# Swapping interface residues in a nanobody against an ABM domain protein

The starting design is a nanobody (VHH) that lies along a strand of its target, an ABM domain-containing protein from Bacilli, and covers the neighbouring loop and helix.

Target: MIRVDFLYKVKTSDLPQMMKKFEESIQAEFQSTPSNVKIEMAFYKENETTLISLNIYYNSEKDYELRTKFERSQQGWLNIWFKENDIFELVSQNVFFVQ

Starting design: QVQLQESGGGLVQAGGSLRLSCAASGSISSIYDSGWYRQAPGKEREFVAGITWNGSTKYADSVKGRFTISRDNAKNTVYLQMNSLKPEDTAVYYCAVKDMKIRYGEVIRITLDNYWGQGTQVTVSS

Predicted complex (target, then binder):
Amino acid sequence: MIRVDFLYKVKTSDLPQMMKKFEESIQAEFQSTPSNVKIEMAFYKENETTLISLNIYYNSEKDYELRTKFERSQQGWLNIWFKENDIFELVSQNVFFVQ
Amino acid sequence: QVQLQESGGGLVQAGGSLRLSCAASGSISSIYDSGWYRQAPGKEREFVAGITWNGSTKYADSVKGRFTISRDNAKNTVYLQMNSLKPEDTAVYYCAVKDMKIRYGEVIRITLDNYWGQGTQVTVSS
Repeated sequence: MIRVDFLYKVKTSDLPQMMKKFEESIQAEFQSTPSNVKIEMAFYKENETTLISLNIYYNSEKDYELRTKFERSQQGWLNIWFKENDIFELVSQNVFFVQ
Repeated sequence: QVQLQESGGGLVQAGGSLRLSCAASGSISSIYDSGWYRQAPGKEREFVAGITWNGSTKYADSVKGRFTISRDNAKNTVYLQMNSLKPEDTAVYYCAVKDMKIRYGEVIRITLDNYWGQGTQVTVSS
């Protein structure tokens, strides 16, 4: 099992729009097989900035690769996450092996 | 743990109708999103229809106008009404749900767990 950790940064005032992105991206039309096992999100608000920890569990790196390929083949997915000058910064992305 | 049980599959002639059901049981917190998928022999599992917590629906182009997804929140059950069935609709149909848990505290934490049913066979004869 692996966990992919994303750390996002947004203006706190943009958090509603960021939450809409997450809500849209988890809809069934973007679900693939094999899918992720679990998503965990945590929010840390610091004045005008909010940090968002997104941890996604997959059974294997292969499942993660297949999932990512499927997502990026969907125009709706690209419209959510790959806009120029979007509201968020992806601060880091790391893959962990989970015991 | 959440368990999903599909039912309503079977053999039907082309042009016919079937209604699939997916009943969720166990330690359910809040079903956030539900969907139907299908897998034909030798093919990848594909999206058929989805319904969000607020009732918004989406369909694969191949089933638009023929299939309708709905749910009964009181029964934790998701339905797929399949009309005007074609031989190309022959597949094993799977339901999947996302169960959402929110923990409030100094840090707000959201967990989404994905659950899949075992599948139900739909066979459409010509």

Numbering is sequential along each chain, with no antibody scheme. In the binder's CDR3, I108, I110, L112 and N114 form backbone hydrogen bonds with target F43, M41, I39 and V37. Binder Y32 and W53 meet the target helix around E23 and I26, while D33, Y37, F47, K58 and W116 line the target loop that follows it.

All structures and changes in binding here come from computation, with nothing measured. Each mutant is built on and compared with the template, the best design so far.

## D33N, I108L and L112H

Binder D33 hydrogen-bonds to the backbone of target A28, while the I108 and L112 side chains rest on target F43 and I26. With all three swapped, the mutant is expected to be a much weaker binder. It has no reliable pose, and this result alone cannot show which swap is responsible.

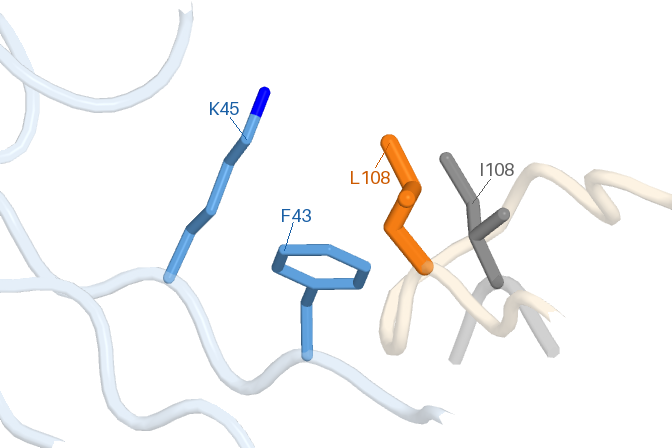
I108L beside target F43 and K45, with the old side chain gray, the new one orange and target residues blue. Dashes in these pictures mark polar contacts in a single prediction; the description keeps to bonds found in a majority of the models.

## G50S

G50 in CDR2 only grazes target A28. Serine here is inferior by the score. Its contacts are uncertain, though there may be little room for a side chain so near the target loop.

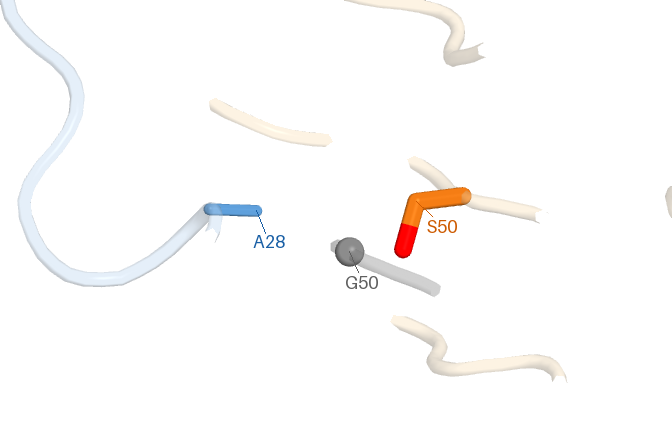
G50S next to target A28.

## D33N

This time D33, which bonds to the target's A28 backbone, is swapped alone. The mutant is expected to be a stronger binder and becomes the template. N33 bonds to the backbone of target I26 instead, and binder T52 loses contact with target Q27. An amide can donate a hydrogen bond to a backbone carbonyl, which may suit this site better than a negative charge.

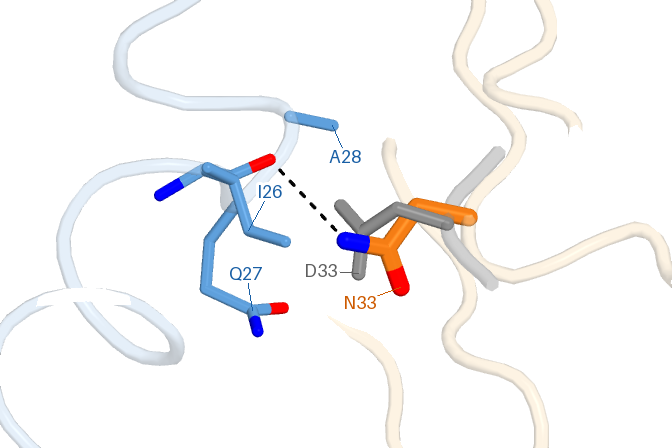
D33N with target I26, Q27 and A28.

## N114W

Binder N114 hydrogen-bonds to the side chain and backbone of target N36 and pairs with the V37 backbone. Tryptophan leaves the design far inferior by the score. No dependable pose emerges, perhaps because the double ring is too bulky for this site.

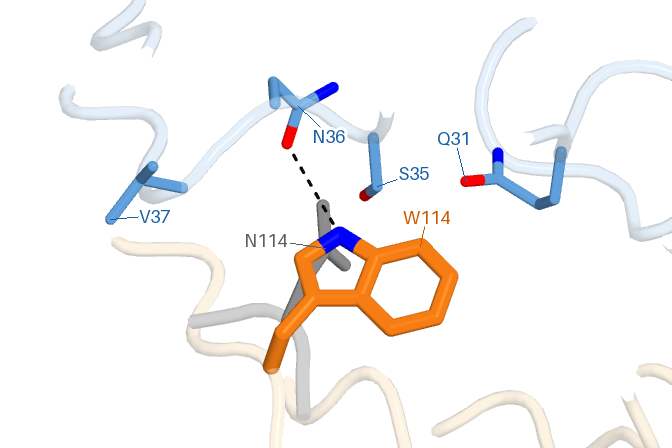
N114W among target Q31, S35, N36 and V37.

## N114R

Arginine replaces the same asparagine, the partner of target N36 and V37. A much weaker binder is expected. The pose is again unresolved, and a long, charged side chain may be hard to accommodate where the target's loop meets its strand.

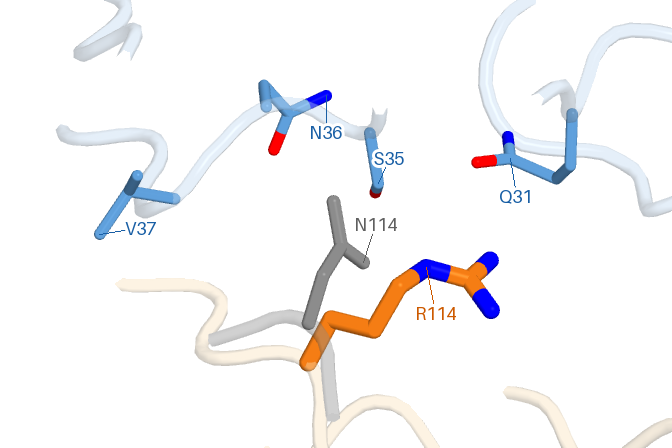
N114R among target Q31, S35, N36 and V37.

## V107I, L112G and D113F

Binder V107 touches target A42, L112 leans on target I26, and D113 forms a salt bridge with target K38. By the score, the triple mutant is far inferior. It cannot be placed reliably. Losing the side chain at 112 is a plausible cause, but the swaps are not separated here.

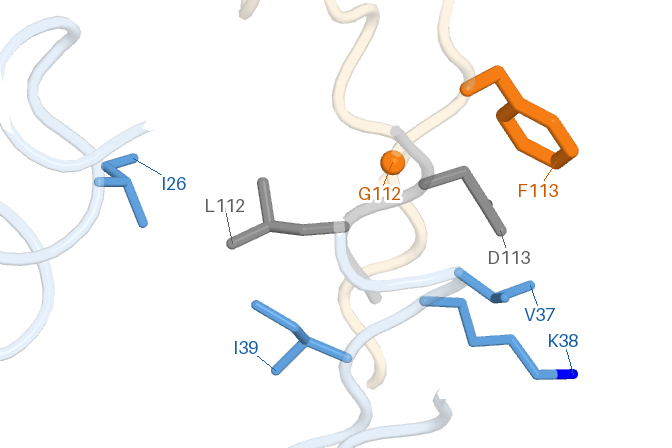
L112G and D113F with target I26, V37, K38 and I39.

## L112R

Binder L112 sits against target I26 and shares a backbone hydrogen bond with I39. The arginine mutant is expected to bind far more weakly. There is no trustworthy pose, but placing a charge between nonpolar residues is likely to be costly.

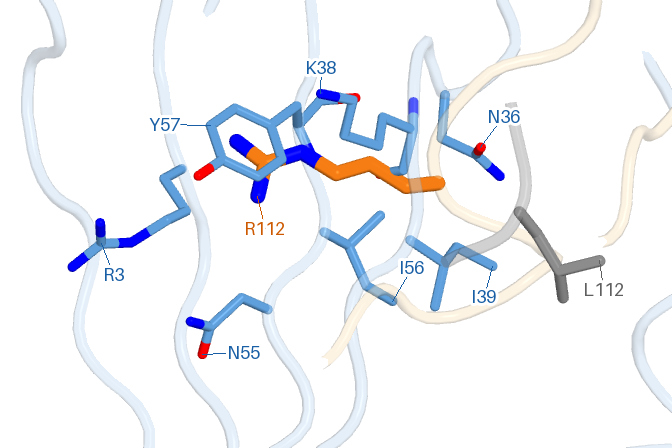
L112R laid onto the template's pose, near target R3, K38, I39 and Y57.

## V107Y

V107 in CDR3 contacts target A42. Tyrosine is about level by the score, so the template keeps valine. The ring lies on target Y44 instead, apparently trading one contact for another of similar worth.

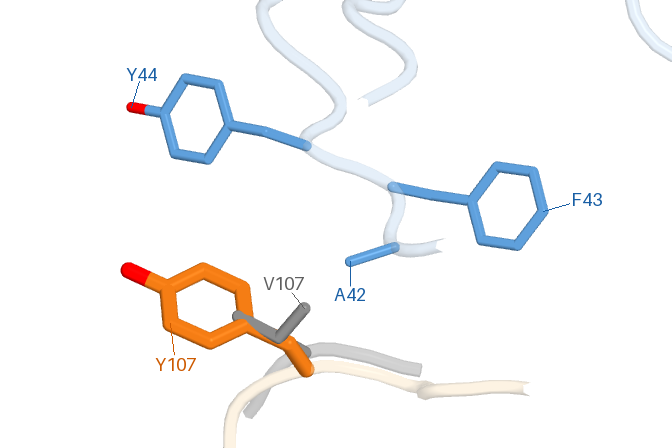
V107Y alongside target A42, F43 and Y44.

## L112I

The leucine that meets target I26 and the I39 backbone is swapped for its isomer. This mutant is expected to be a much stronger binder and is the new template.

I112 keeps both contacts, while others shift. Binder T52 and K58 engage target Q27, and N114 bonds to target Q31 in place of the N36 side chain. Binder R45 loses a hydrogen bond to target T33, and V107 leaves target A42. Isoleucine branches at its β-carbon and favors strand geometry, so it may steady CDR3 along the target.

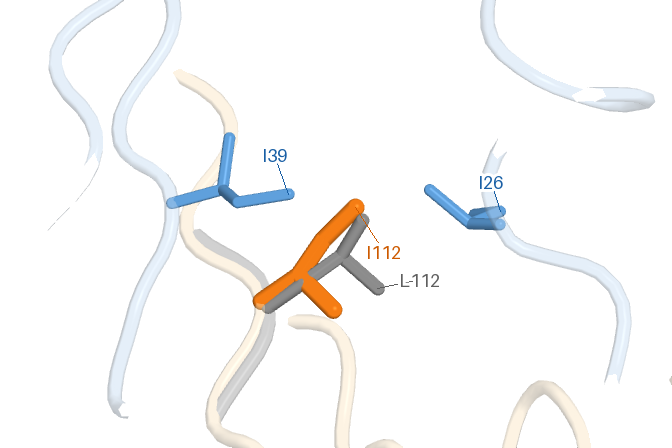
L112I with target I26 and I39.

## M100R

Binder M100 makes only glancing contact with target I26. Predicted binding hardly changes with arginine, and the template stays. R100 finds no lasting partner, although binder V107 returns to target A42. The position seems peripheral.

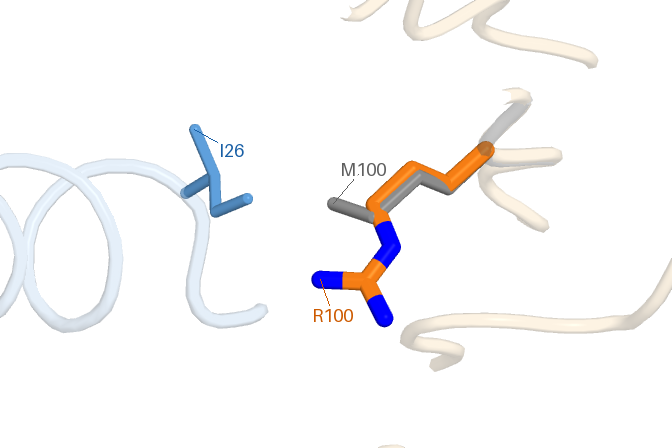
M100R near target I26.

## M100R, I108L and N114F

Binder M100 brushes target I26, I108 lies on target F43, and N114 hydrogen-bonds to target Q31, S35 and the backbones of N36 and V37. The combination is superior by the score, and all three swaps enter the template.

R100 only skims target E23, and L108 keeps the old contacts. F114 retains the backbone bond and nestles against target I26, Q31, N36, V37 and I39, while binder K98 gains a bond to the I26 backbone. The ring's broad packing is a plausible source of the gain, and M100R alone is neutral, but nothing separates N114F from I108L.

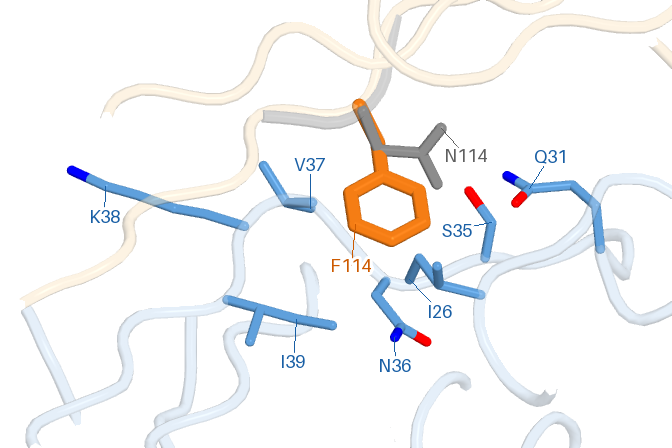
N114F amid target I26, Q31, N36, V37 and I39.

## I112L

Binder I112, paired with the backbone of target I39, reverts to leucine. The result is far inferior by the score. L112 keeps the pairing and touches target I26, but binder F114 loses I26 and T52 loses target Q27. Isoleucine thus outranks leucine in two backgrounds, suggesting that shape matters here beyond hydrophobicity.

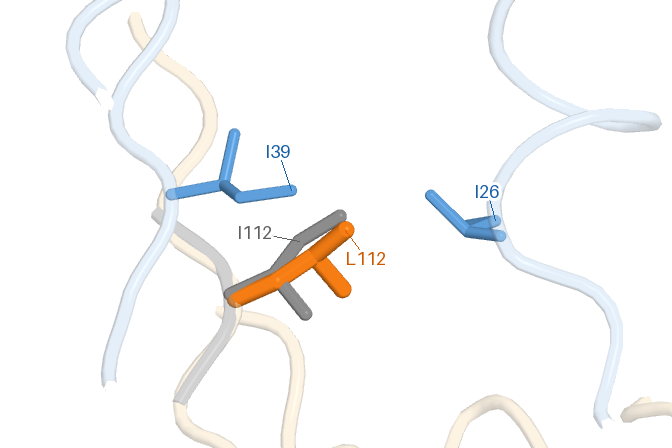
I112L with target I26 and I39.

## T111P

Binder T111 rests against target K38, midway along the paired stretch of CDR3. Proline is expected to make a much weaker binder. No convincing pose is found. Proline lacks an amide hydrogen and constrains the backbone, so it probably distorts the strand.

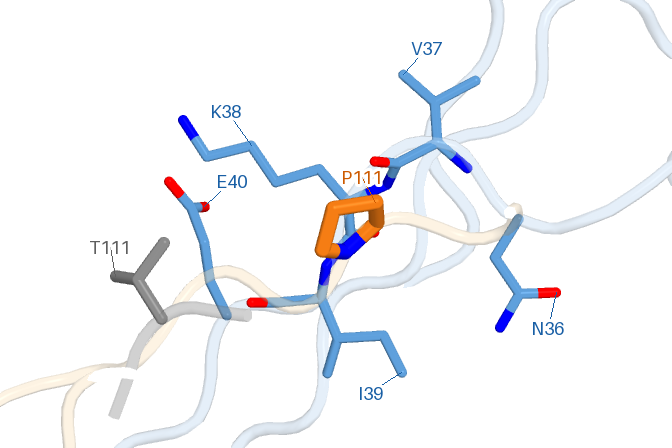
T111P laid onto the template's pose, beside target N36 through E40.

## D113F

In this template, binder D113 scarcely reaches target V37 and K38. Phenylalanine comes out about even by the score and is not kept. It lies against K38, and binder W116 gains contact with target T33. The negative charge appears dispensable in this background.

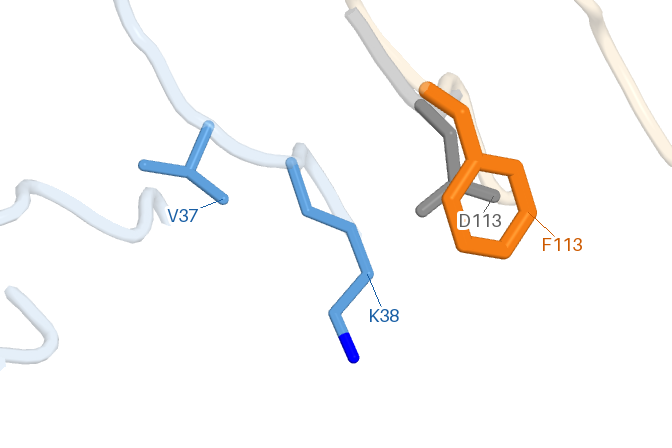
D113F beside target V37 and K38.

## K98I

Binder K98 lies against target I26 and hydrogen-bonds to its backbone and to Q31. With isoleucine, the design is expected to be a stronger binder, and it becomes the template.

I98 contacts the same two residues without hydrogen bonds. Binder I110, I112 and W116 gain packing against target M41, I39 and S32 respectively, while F114 loses its packing against target I26 and V37. A compact nonpolar residue may spare the cost of partly burying a charge.

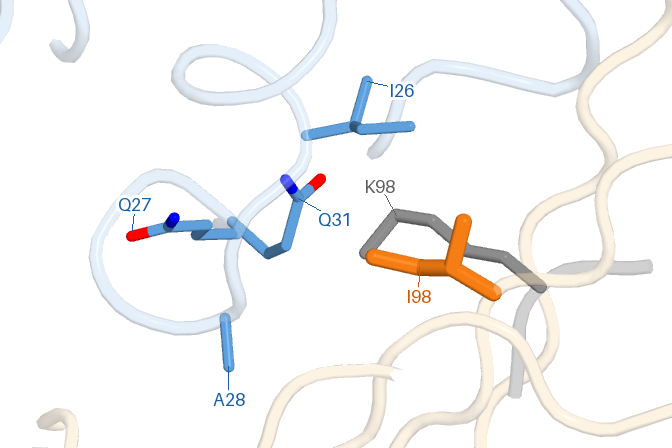
K98I with target I26, Q27, A28 and Q31.

## F114Y

Binder F114 touches target Q31, N36 and I39. Adding a hydroxyl leaves expected binding about the same, so phenylalanine stays. Y114 hydrogen-bonds to target N36 and the V37 backbone, and binder Y32 and R100 gain contacts with target E23. Binder I98 and W116 both lose target Q31, which may offset those gains.

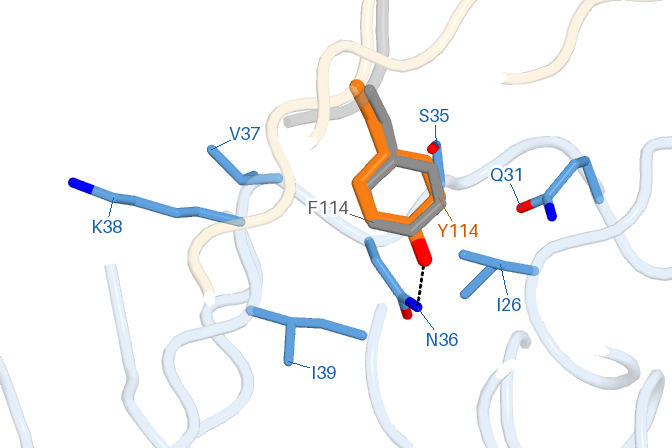
F114Y amid target Q31, N36, V37 and I39.

## G50W, W53K and F114M

Binder G50 just reaches target A28, W53 hydrogen-bonds to target E23, and F114 sits on target Q31, N36 and I39. Together these swaps are inferior by the score and are dropped.

W50 contacts target Q27, A28 and Q31, but binder N33, Y37 and F47 lose contacts with target I26, A28 and E29, suggesting crowding. K53 has no stable partner, although binder Y32 and R100 pick up target E23, and M114 misses target Q31. No single swap can be assigned the loss.

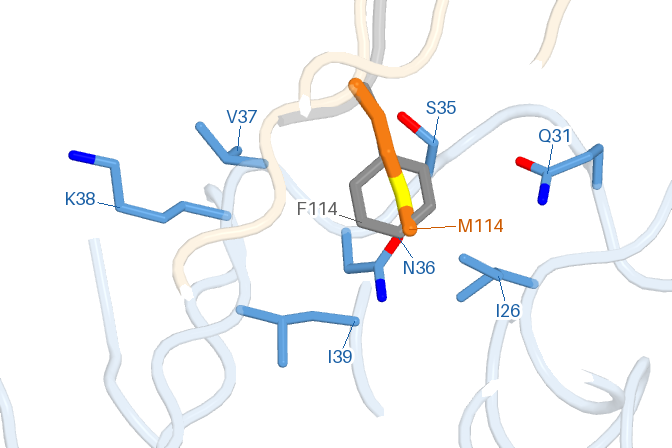
F114M amid target Q31, N36, V37 and I39.

## The design with D33N, K98I, M100R, I108L, L112I and N114F

The best design overall is the template left by K98I. It is expected to be a much stronger binder than the start, and its interface is modelled with confidence.

Final design: QVQLQESGGGLVQAGGSLRLSCAASGSISSIYNSGWYRQAPGKEREFVAGITWNGSTKYADSVKGRFTISRDNAKNTVYLQMNSLKPEDTAVYYCAVIDRKIRYGEVLRITIDFYWGQGTQVTVSS

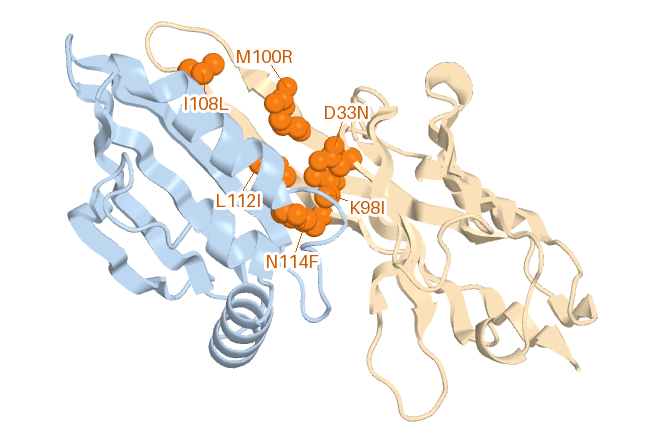
The whole final complex, with the target pale blue, the binder pale orange and side chains that differ from the start as orange spheres.

## What this target wants from a binder

The predictions favor a CDR3 strand whose positions 108, 110 and 112 pair with target F43, M41 and I39 and carry nonpolar side chains. The clearest preference is for isoleucine at 112. Around target I26 and Q31, they favor uncharged binder residues: asparagine at 33 for a backbone hydrogen bond and isoleucine at 98 for packing. Phenylalanine and tyrosine serve about equally at 114, though their advantage over asparagine is not isolated. Binder Y32, Y37, F47, W53, K58 and W116 complete the modelled hold on the helix and loop, while positions 100, 107 and 113 tolerate the single swaps tried.

The predictions disfavor proline at 111, leucine or arginine at 112, tryptophan or arginine at 114, and serine in place of G50. They also give little reason to add a contact that displaces others nearby.